Mutations in a nanobody directed at ribosomal protein uL22

The target was large ribosomal subunit protein uL22 from Leptospira biflexa serovar Patoc: MMEAKAVGKHLRISARKARLVADEVRGYDYKEAIDILRFTNKAASSMIINLLNSAVANAIQMNESLDPNSLFVKKIYVDDGPIMKRFRPRARGRASRIRKRLSHITVVVSEIEKKVS

The starting binder was a nanobody of 118 residues: QVKLEESGGGLVQAGGSLRLSCAASGSLSSLSRMGWFRQAPGKEREFVADIGVPTGRTYYADSVKGRFTIYRDNYKNTVYLQMNSLKPEDTAVYYCNAVDRYTRENYWGQGTQVTVSS

Predicted structure:
């Protein structure tokens, strides 16, 4: 069974927010998933569109005659990334901390079980 | 569980039209696609058309493009197949199909007979 994936690491979005968008597209055909994401006004939508397009490009690299319409989102999941703790230097030993939650998003596409023409 | 019930089959003259209906019931929130397959006597079941549940994106087999139209109604639990310009080779049992987006399991109806006479 052919699978192809793309991974986005250290994306500037919390895992919780990314999972809400990822859940909307899990299991759908590639083109349906893209359409859903284009009408979803969330920060993760563009990130997931880019990853989905990358996973499909990787699939085509493995089989150049592959029809993208034959692909679906087999897996999409989000891992917590590191918390980016930035310190802004201040005079006299004070530092301010800014916490930025990061996440990793993995998208896997696979061929739909055959639609016999 | 998802249950599918087809209706609208029958006998029609070549060049005629027929509309099939598929009513879905049960646990429908995870369906990704609904559509139609057909099986003629002595042949394997073949894809006809399907429609994406969330977006309405359609796909058609080459043999039916331009003649058949799949669509969903306002209730969203019923899928229709409008079959125009019917040919004798369209004669088959037509089965409604639905696909679960998480498990990729297929659900099937009992089928409805379409017979196109010359």

The site on the target comprised a largely acidic stretch of helix and loop from D23 to I36, the strand residue F72, and a loop near the C terminus that included K115. Residues are numbered sequentially along each chain, without an antibody numbering scheme. All structures and effects on binding described here were computed, and none was measured in a laboratory.

At the start, the binder's CDR1 placed S32 against target Y28 and paired R33 with target D29. In CDR2, P54 lay against target Y28, E32 and I36, and T55 hydrogen-bonded to target E32. From CDR3, R101 and R104 reached the target's backbone. Each mutant was compared with the parent, the best design up to that point.

The CDR2 mutation R57I made the modelled interaction much weaker. Arginine had rested against target K31 and E32 and formed a salt bridge with target D35. With isoleucine, no reliable binding arrangement emerged, perhaps because a hydrocarbon side chain offered nothing to these charged neighbours.

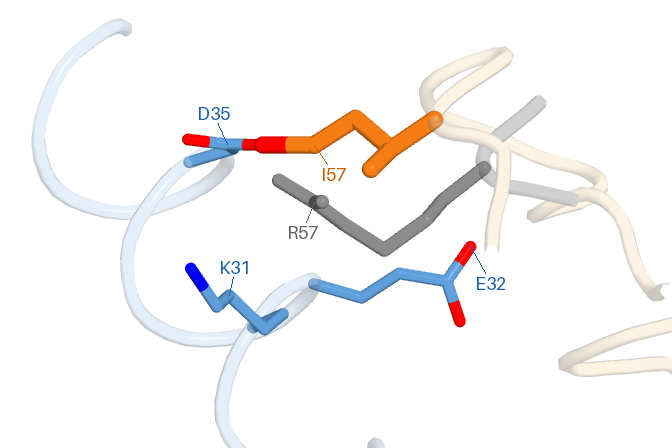
R57I beside target K31, E32 and D35, with the old side chain gray, the new one orange and target residues blue. In every panel, a dashed line is a polar contact in that particular model; the text follows the consensus of the predictions, so the two can differ.

With M34V in CDR1, predicted affinity increased. Neither methionine nor valine made steady contact with the target. Elsewhere, binder F37 came against target K115, while binder S32 left target Y28. The smaller residue may have altered how the loop sat, although the contacts did not establish a cause. This mutant became the parent.

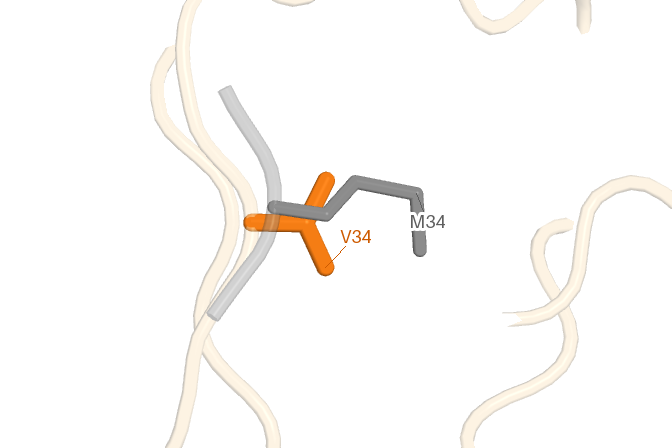
M34V, with no target residue near enough to be drawn.

T55S, in CDR2, came out far behind in the prediction. Serine still hydrogen-bonded to target E32, but it leaned on target D35 and the binder shifted. Binder R33 lost its salt bridge with target D29 and approached the like-charged target K31, and binder R101 lost a hydrogen bond to target Y28. Threonine's branched shape probably helped to hold the binder in register.

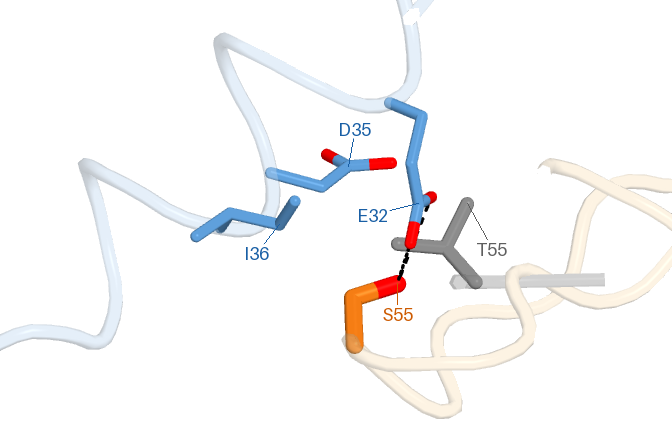
T55S with target E32, D35 and I36.

The CDR3 mutation R101D was predicted to be severely damaging. Arginine had lain along target G27 and Y28, hydrogen-bonding to Y28 and to the target backbone at D23 and R26. Aspartate is short, cannot donate such bonds when ionized, and would bring negative charge to an acidic surface. The mutant could not be placed with confidence.

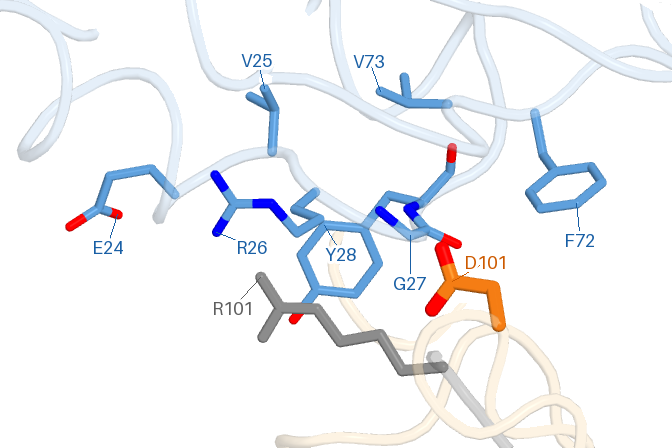
R101D laid onto the parent's pose, near target E24 to Y28, F72 and V73.

Reversing a charge in CDR2 with R57D strengthened the modelled interaction. The salt bridge to target D35 disappeared and aspartate only grazed target E32, while binder Y59 gained a hydrogen bond to target K31. Removing a positive charge near that lysine may have helped, but the contacts gave only a partial explanation. R57D was carried forward alongside M34V.

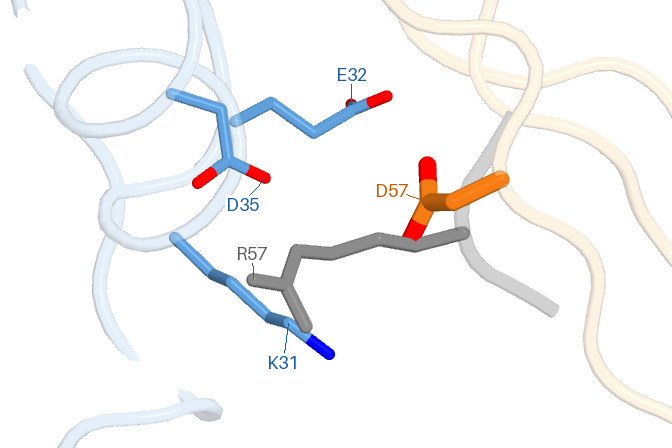
R57D with target K31, E32 and D35.

Predicted affinity fell sharply with G52F, also in CDR2. Glycine had scarcely reached target E32, whereas phenylalanine pressed against target Y28, E32 and I36, the patch occupied by binder P54. The binder moved, and both P54 and T55 lost interactions with target E32. The ring appeared to make its contacts at the expense of its neighbours.

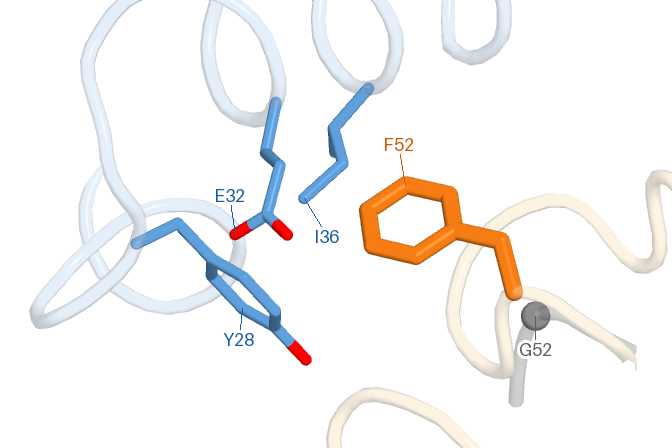
G52F with target Y28, E32 and I36, the parent laid onto the new pose.

R33S, in CDR1, left the modelled interaction far weaker. In this parent the arginine formed a salt bridge with target E32. The mutant bound in a different orientation, with serine merely brushing target K75, which suggested that the long cationic side chain had helped to position the nanobody on the acidic patch.

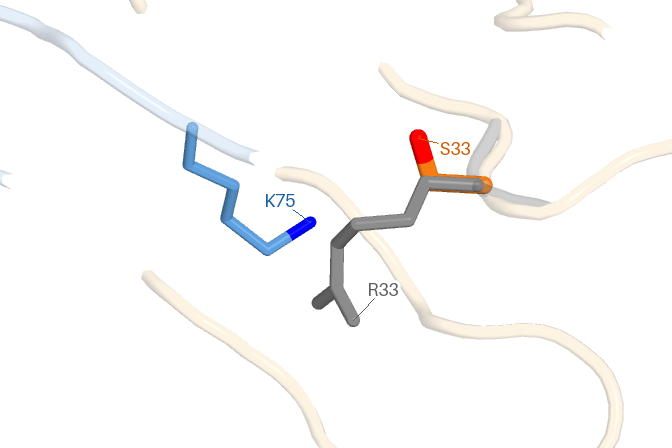
R33S near target K75, the parent laid onto the new pose.

The CDR3 mutant V99N fell well behind in the prediction. Valine had made only glancing contact with target K115, yet asparagine yielded no dependable complex. So marginal a contact could hardly explain the loss. A nonpolar residue may instead have been needed to support the base of the loop.

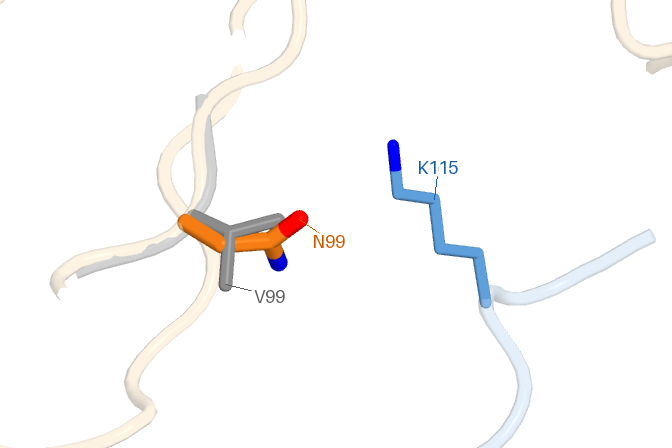
V99N laid onto the parent's pose, near target K115.

Combining G52T in CDR2 with R101D in CDR3 greatly decreased predicted affinity. Threonine added bulk near target E32, aspartate removed the arginine that bonded to the target backbone, and no credible pose was found. Since R101D had done similar harm alone, the effect of G52T could not be judged.

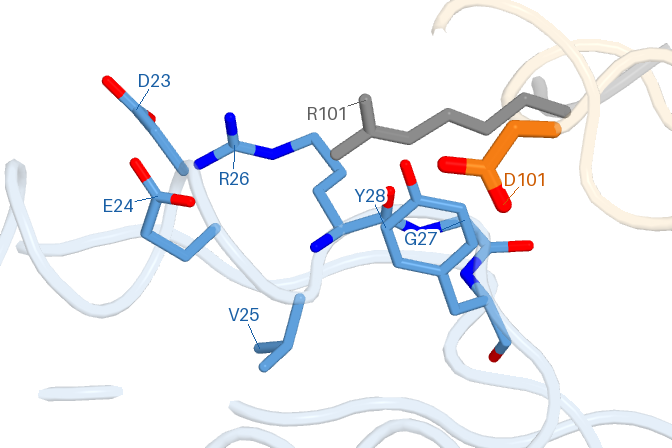
R101D from the double mutant, laid onto the parent's pose near target D23 to Y28.

P54F, in CDR2, was predicted to be highly damaging. Proline had fitted against target Y28, E32 and I36, but the phenylalanine mutant found no well-defined position. The larger ring may have overfilled this patch, and the loop would also have lost proline's restraint on its backbone.

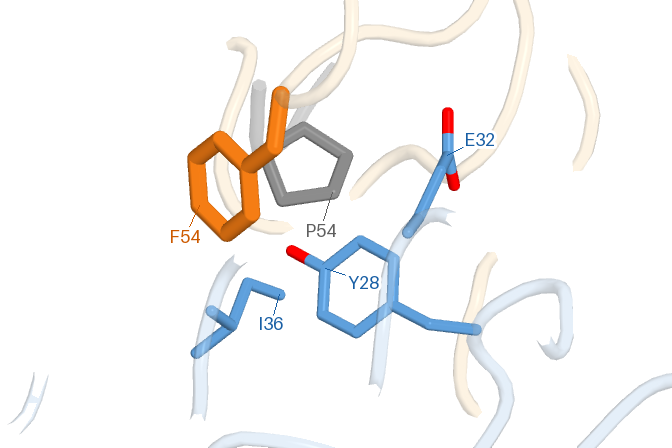
P54F with target Y28, E32 and I36.

Y59F in CDR2, made together with V99I in CDR3, came out ahead in the prediction. Without its hydroxyl, residue 59 exchanged a hydrogen bond to target K31 for contact with target K115, while I99 had no steady target contact. Framework residue F47 replaced binder F37 against that same K115, whose long aliphatic stem is a plausible partner for aromatic rings. Binder T55 added a backbone hydrogen bond to target E32, and binder D57 settled against target K31, although binder R104 lost a salt bridge with target D29. Neither mutation could be credited separately, and both entered the parent.

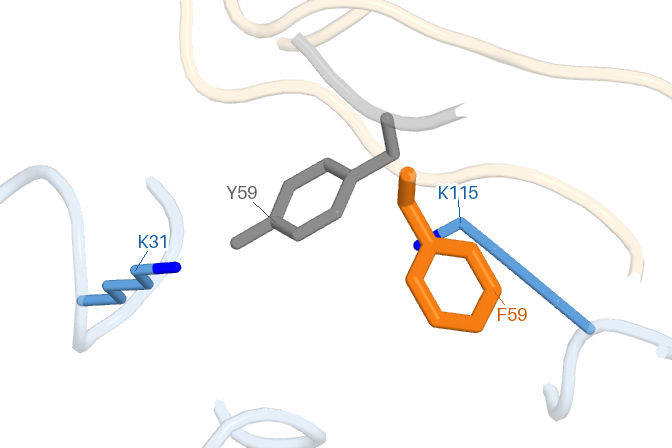
Y59F with target K31 and K115.

The modelled interaction became much weaker with T55N. Threonine had held target E32 through both side-chain and backbone hydrogen bonds. Asparagine still touched E32 but bonded to target D35 instead, and binder D57 lost contact with E32. A polar group alone was apparently insufficient without threonine's geometry.

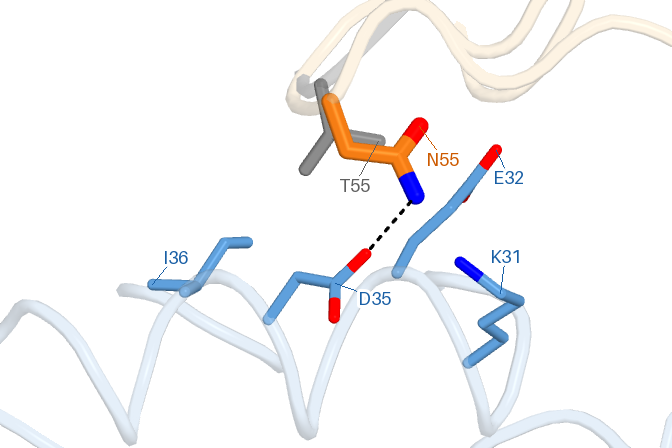
T55N with target K31, E32, D35 and I36.

T55I also decreased predicted affinity, though less severely. Isoleucine kept the backbone hydrogen bond to target E32 and spread onto target D35 and I36, but had no hydroxyl to offer. Taken with serine and asparagine, this suggested that the position benefited from both a branched beta carbon and a hydroxyl, a combination unique to threonine.

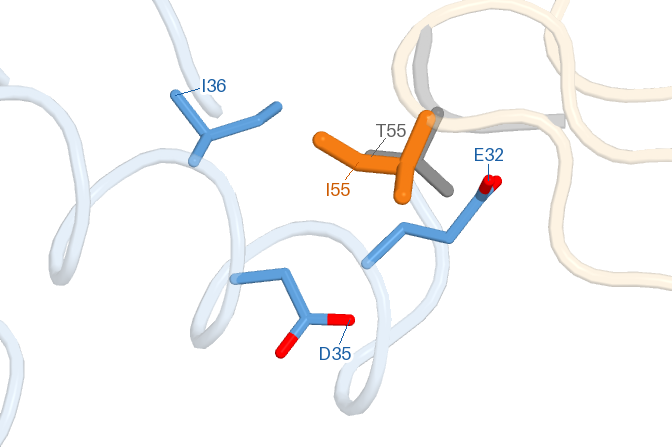
T55I with target E32, D35 and I36.

R101D, introduced into the current parent, again came out far behind in the prediction. The arginine had retained its hydrogen bonds to target D23, R26 and Y28, and without it the complex was once more poorly defined. The intervening changes had not relieved the dependence on this residue.

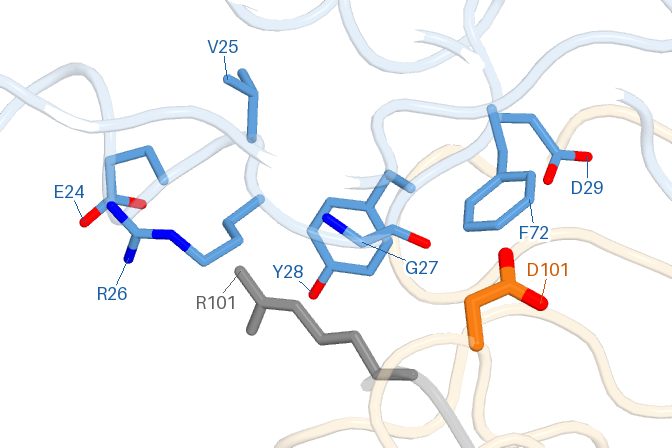
R101D laid onto the parent's pose, near target E24 to D29 and F72.

For D50Q in CDR2, predicted affinity dropped steeply. Aspartate had lain against target K115 and formed a salt bridge with it, whereas the glutamine mutant gave no trustworthy pose. The longer, neutral amide probably could not replace a carboxylate as the lysine's partner.

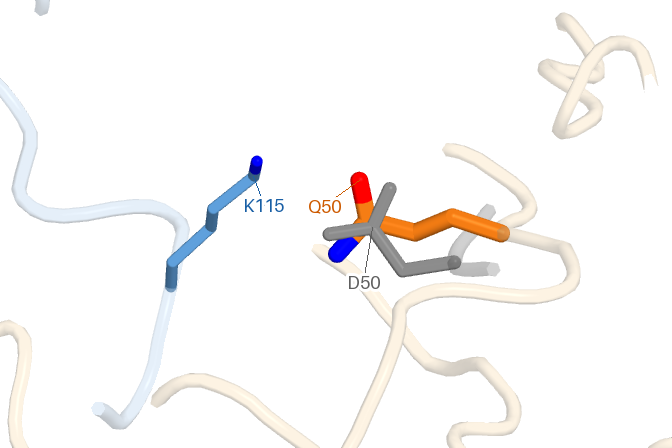
D50Q with target K115.

G52K weakened the modelled interaction greatly. Lysine reached target E32, which glycine had only skimmed, but formed no salt bridge with it. Binder R33 lost its own bridge to E32, binder F47 left target K115, and binder D57 came close to the like-charged target D35. As with phenylalanine, a large side chain here seemed to disturb the surrounding contacts.

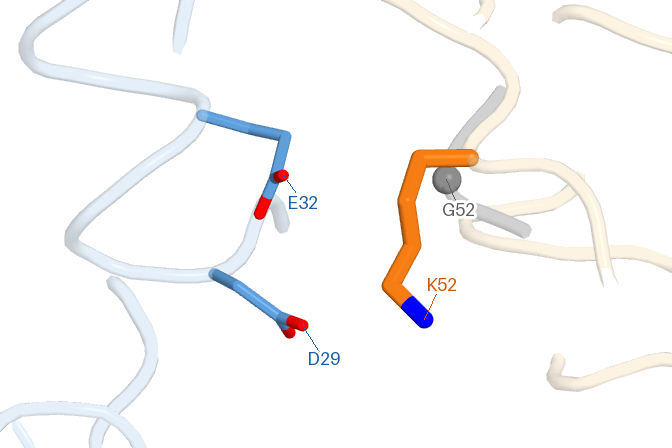
G52K with target D29 and E32.

The pair R33T in CDR1 and D57R in CDR2 was predicted to be damaging. R33 had bridged to target D29 and E32, whereas threonine hardly reached D29. At position 57, a salt bridge with target K31 was traded for one with target D35. Binder D50 also ended up near the like-charged target D29, and binder Y102 left target R26. The loss agreed with earlier results at both positions but could not be divided between them.

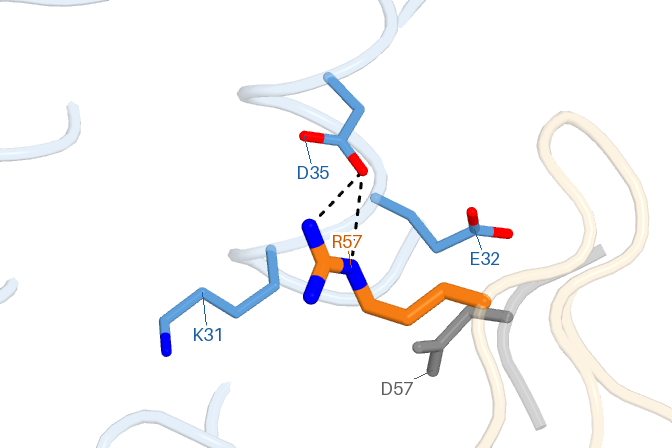
D57R from the double mutant, with target K31, E32 and D35.

With D57N, predicted affinity decreased substantially. Asparagine stayed against target K31 and hydrogen-bonded to target E32 and D35, but the salt bridge with K31 was gone, and binder F59 lost contact with target K115. Isoleucine had also fared badly here, so the position appeared to need a charge, with aspartate pairing to K31 more favorably than arginine did to D35.

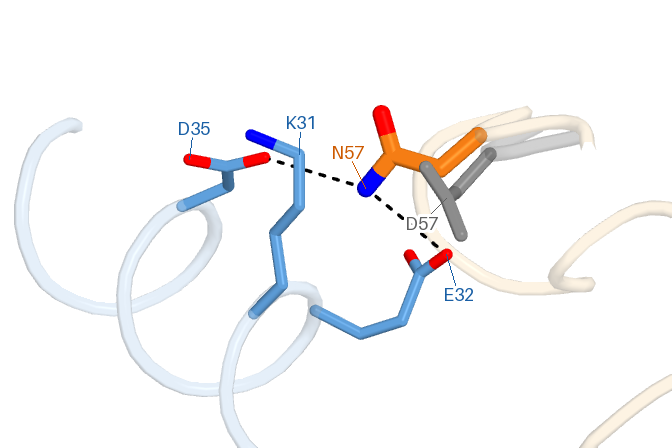
D57N with target K31, E32 and D35.

The best design overall carried M34V, R57D, Y59F and V99I. It came out far ahead of the starting nanobody in the prediction, with an interface modelled at moderate confidence. Its sequence was: QVKLEESGGGLVQAGGSLRLSCAASGSLSSLSRVGWFRQAPGKEREFVADIGVPTGDTFYADSVKGRFTIYRDNYKNTVYLQMNSLKPEDTAVYYCNAIDRYTRENYWGQGTQVTVSS

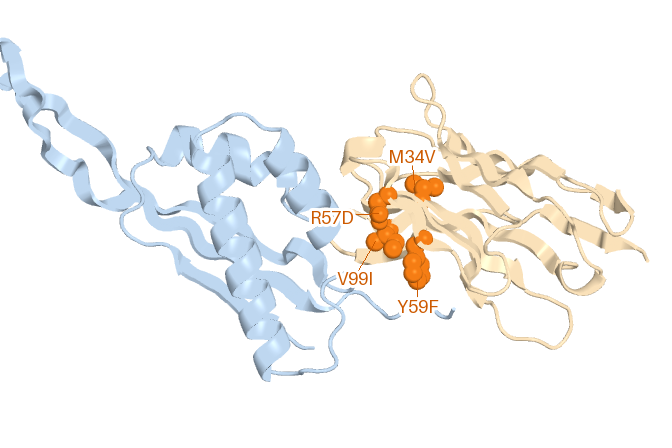
The final complex, with the target pale blue, the binder pale orange and the side chains that differ from the start as orange spheres.

The predictions favored a binder that met the target's acidic stretch with long cationic side chains: R101 along the backbone from D23 to R26 and against Y28, and R33 between D29 and E32. The target's lysines favored binder carboxylates, D57 for K31 and D50 for K115, with binder F47 and F59 also lying against K115. Binder Y102 and R104 completed the interface at target R26, G27 and F72, but were never varied.

Around target Y28, E32 and I36, the predictions favored a compact CDR2 with glycine at 52, proline at 54 and threonine at 55. At the binder's positions 34 and 99, away from steady contact, the best design had branched nonpolar residues. The changes predicted to be worth avoiding were bulk at 52 or 54, substitutes for T55, asparagine at 99, loss of arginine at 33 or 101, and neutral residues at 50 or 57. Additional contacts were of little predicted value when they displaced those already holding the binder in place.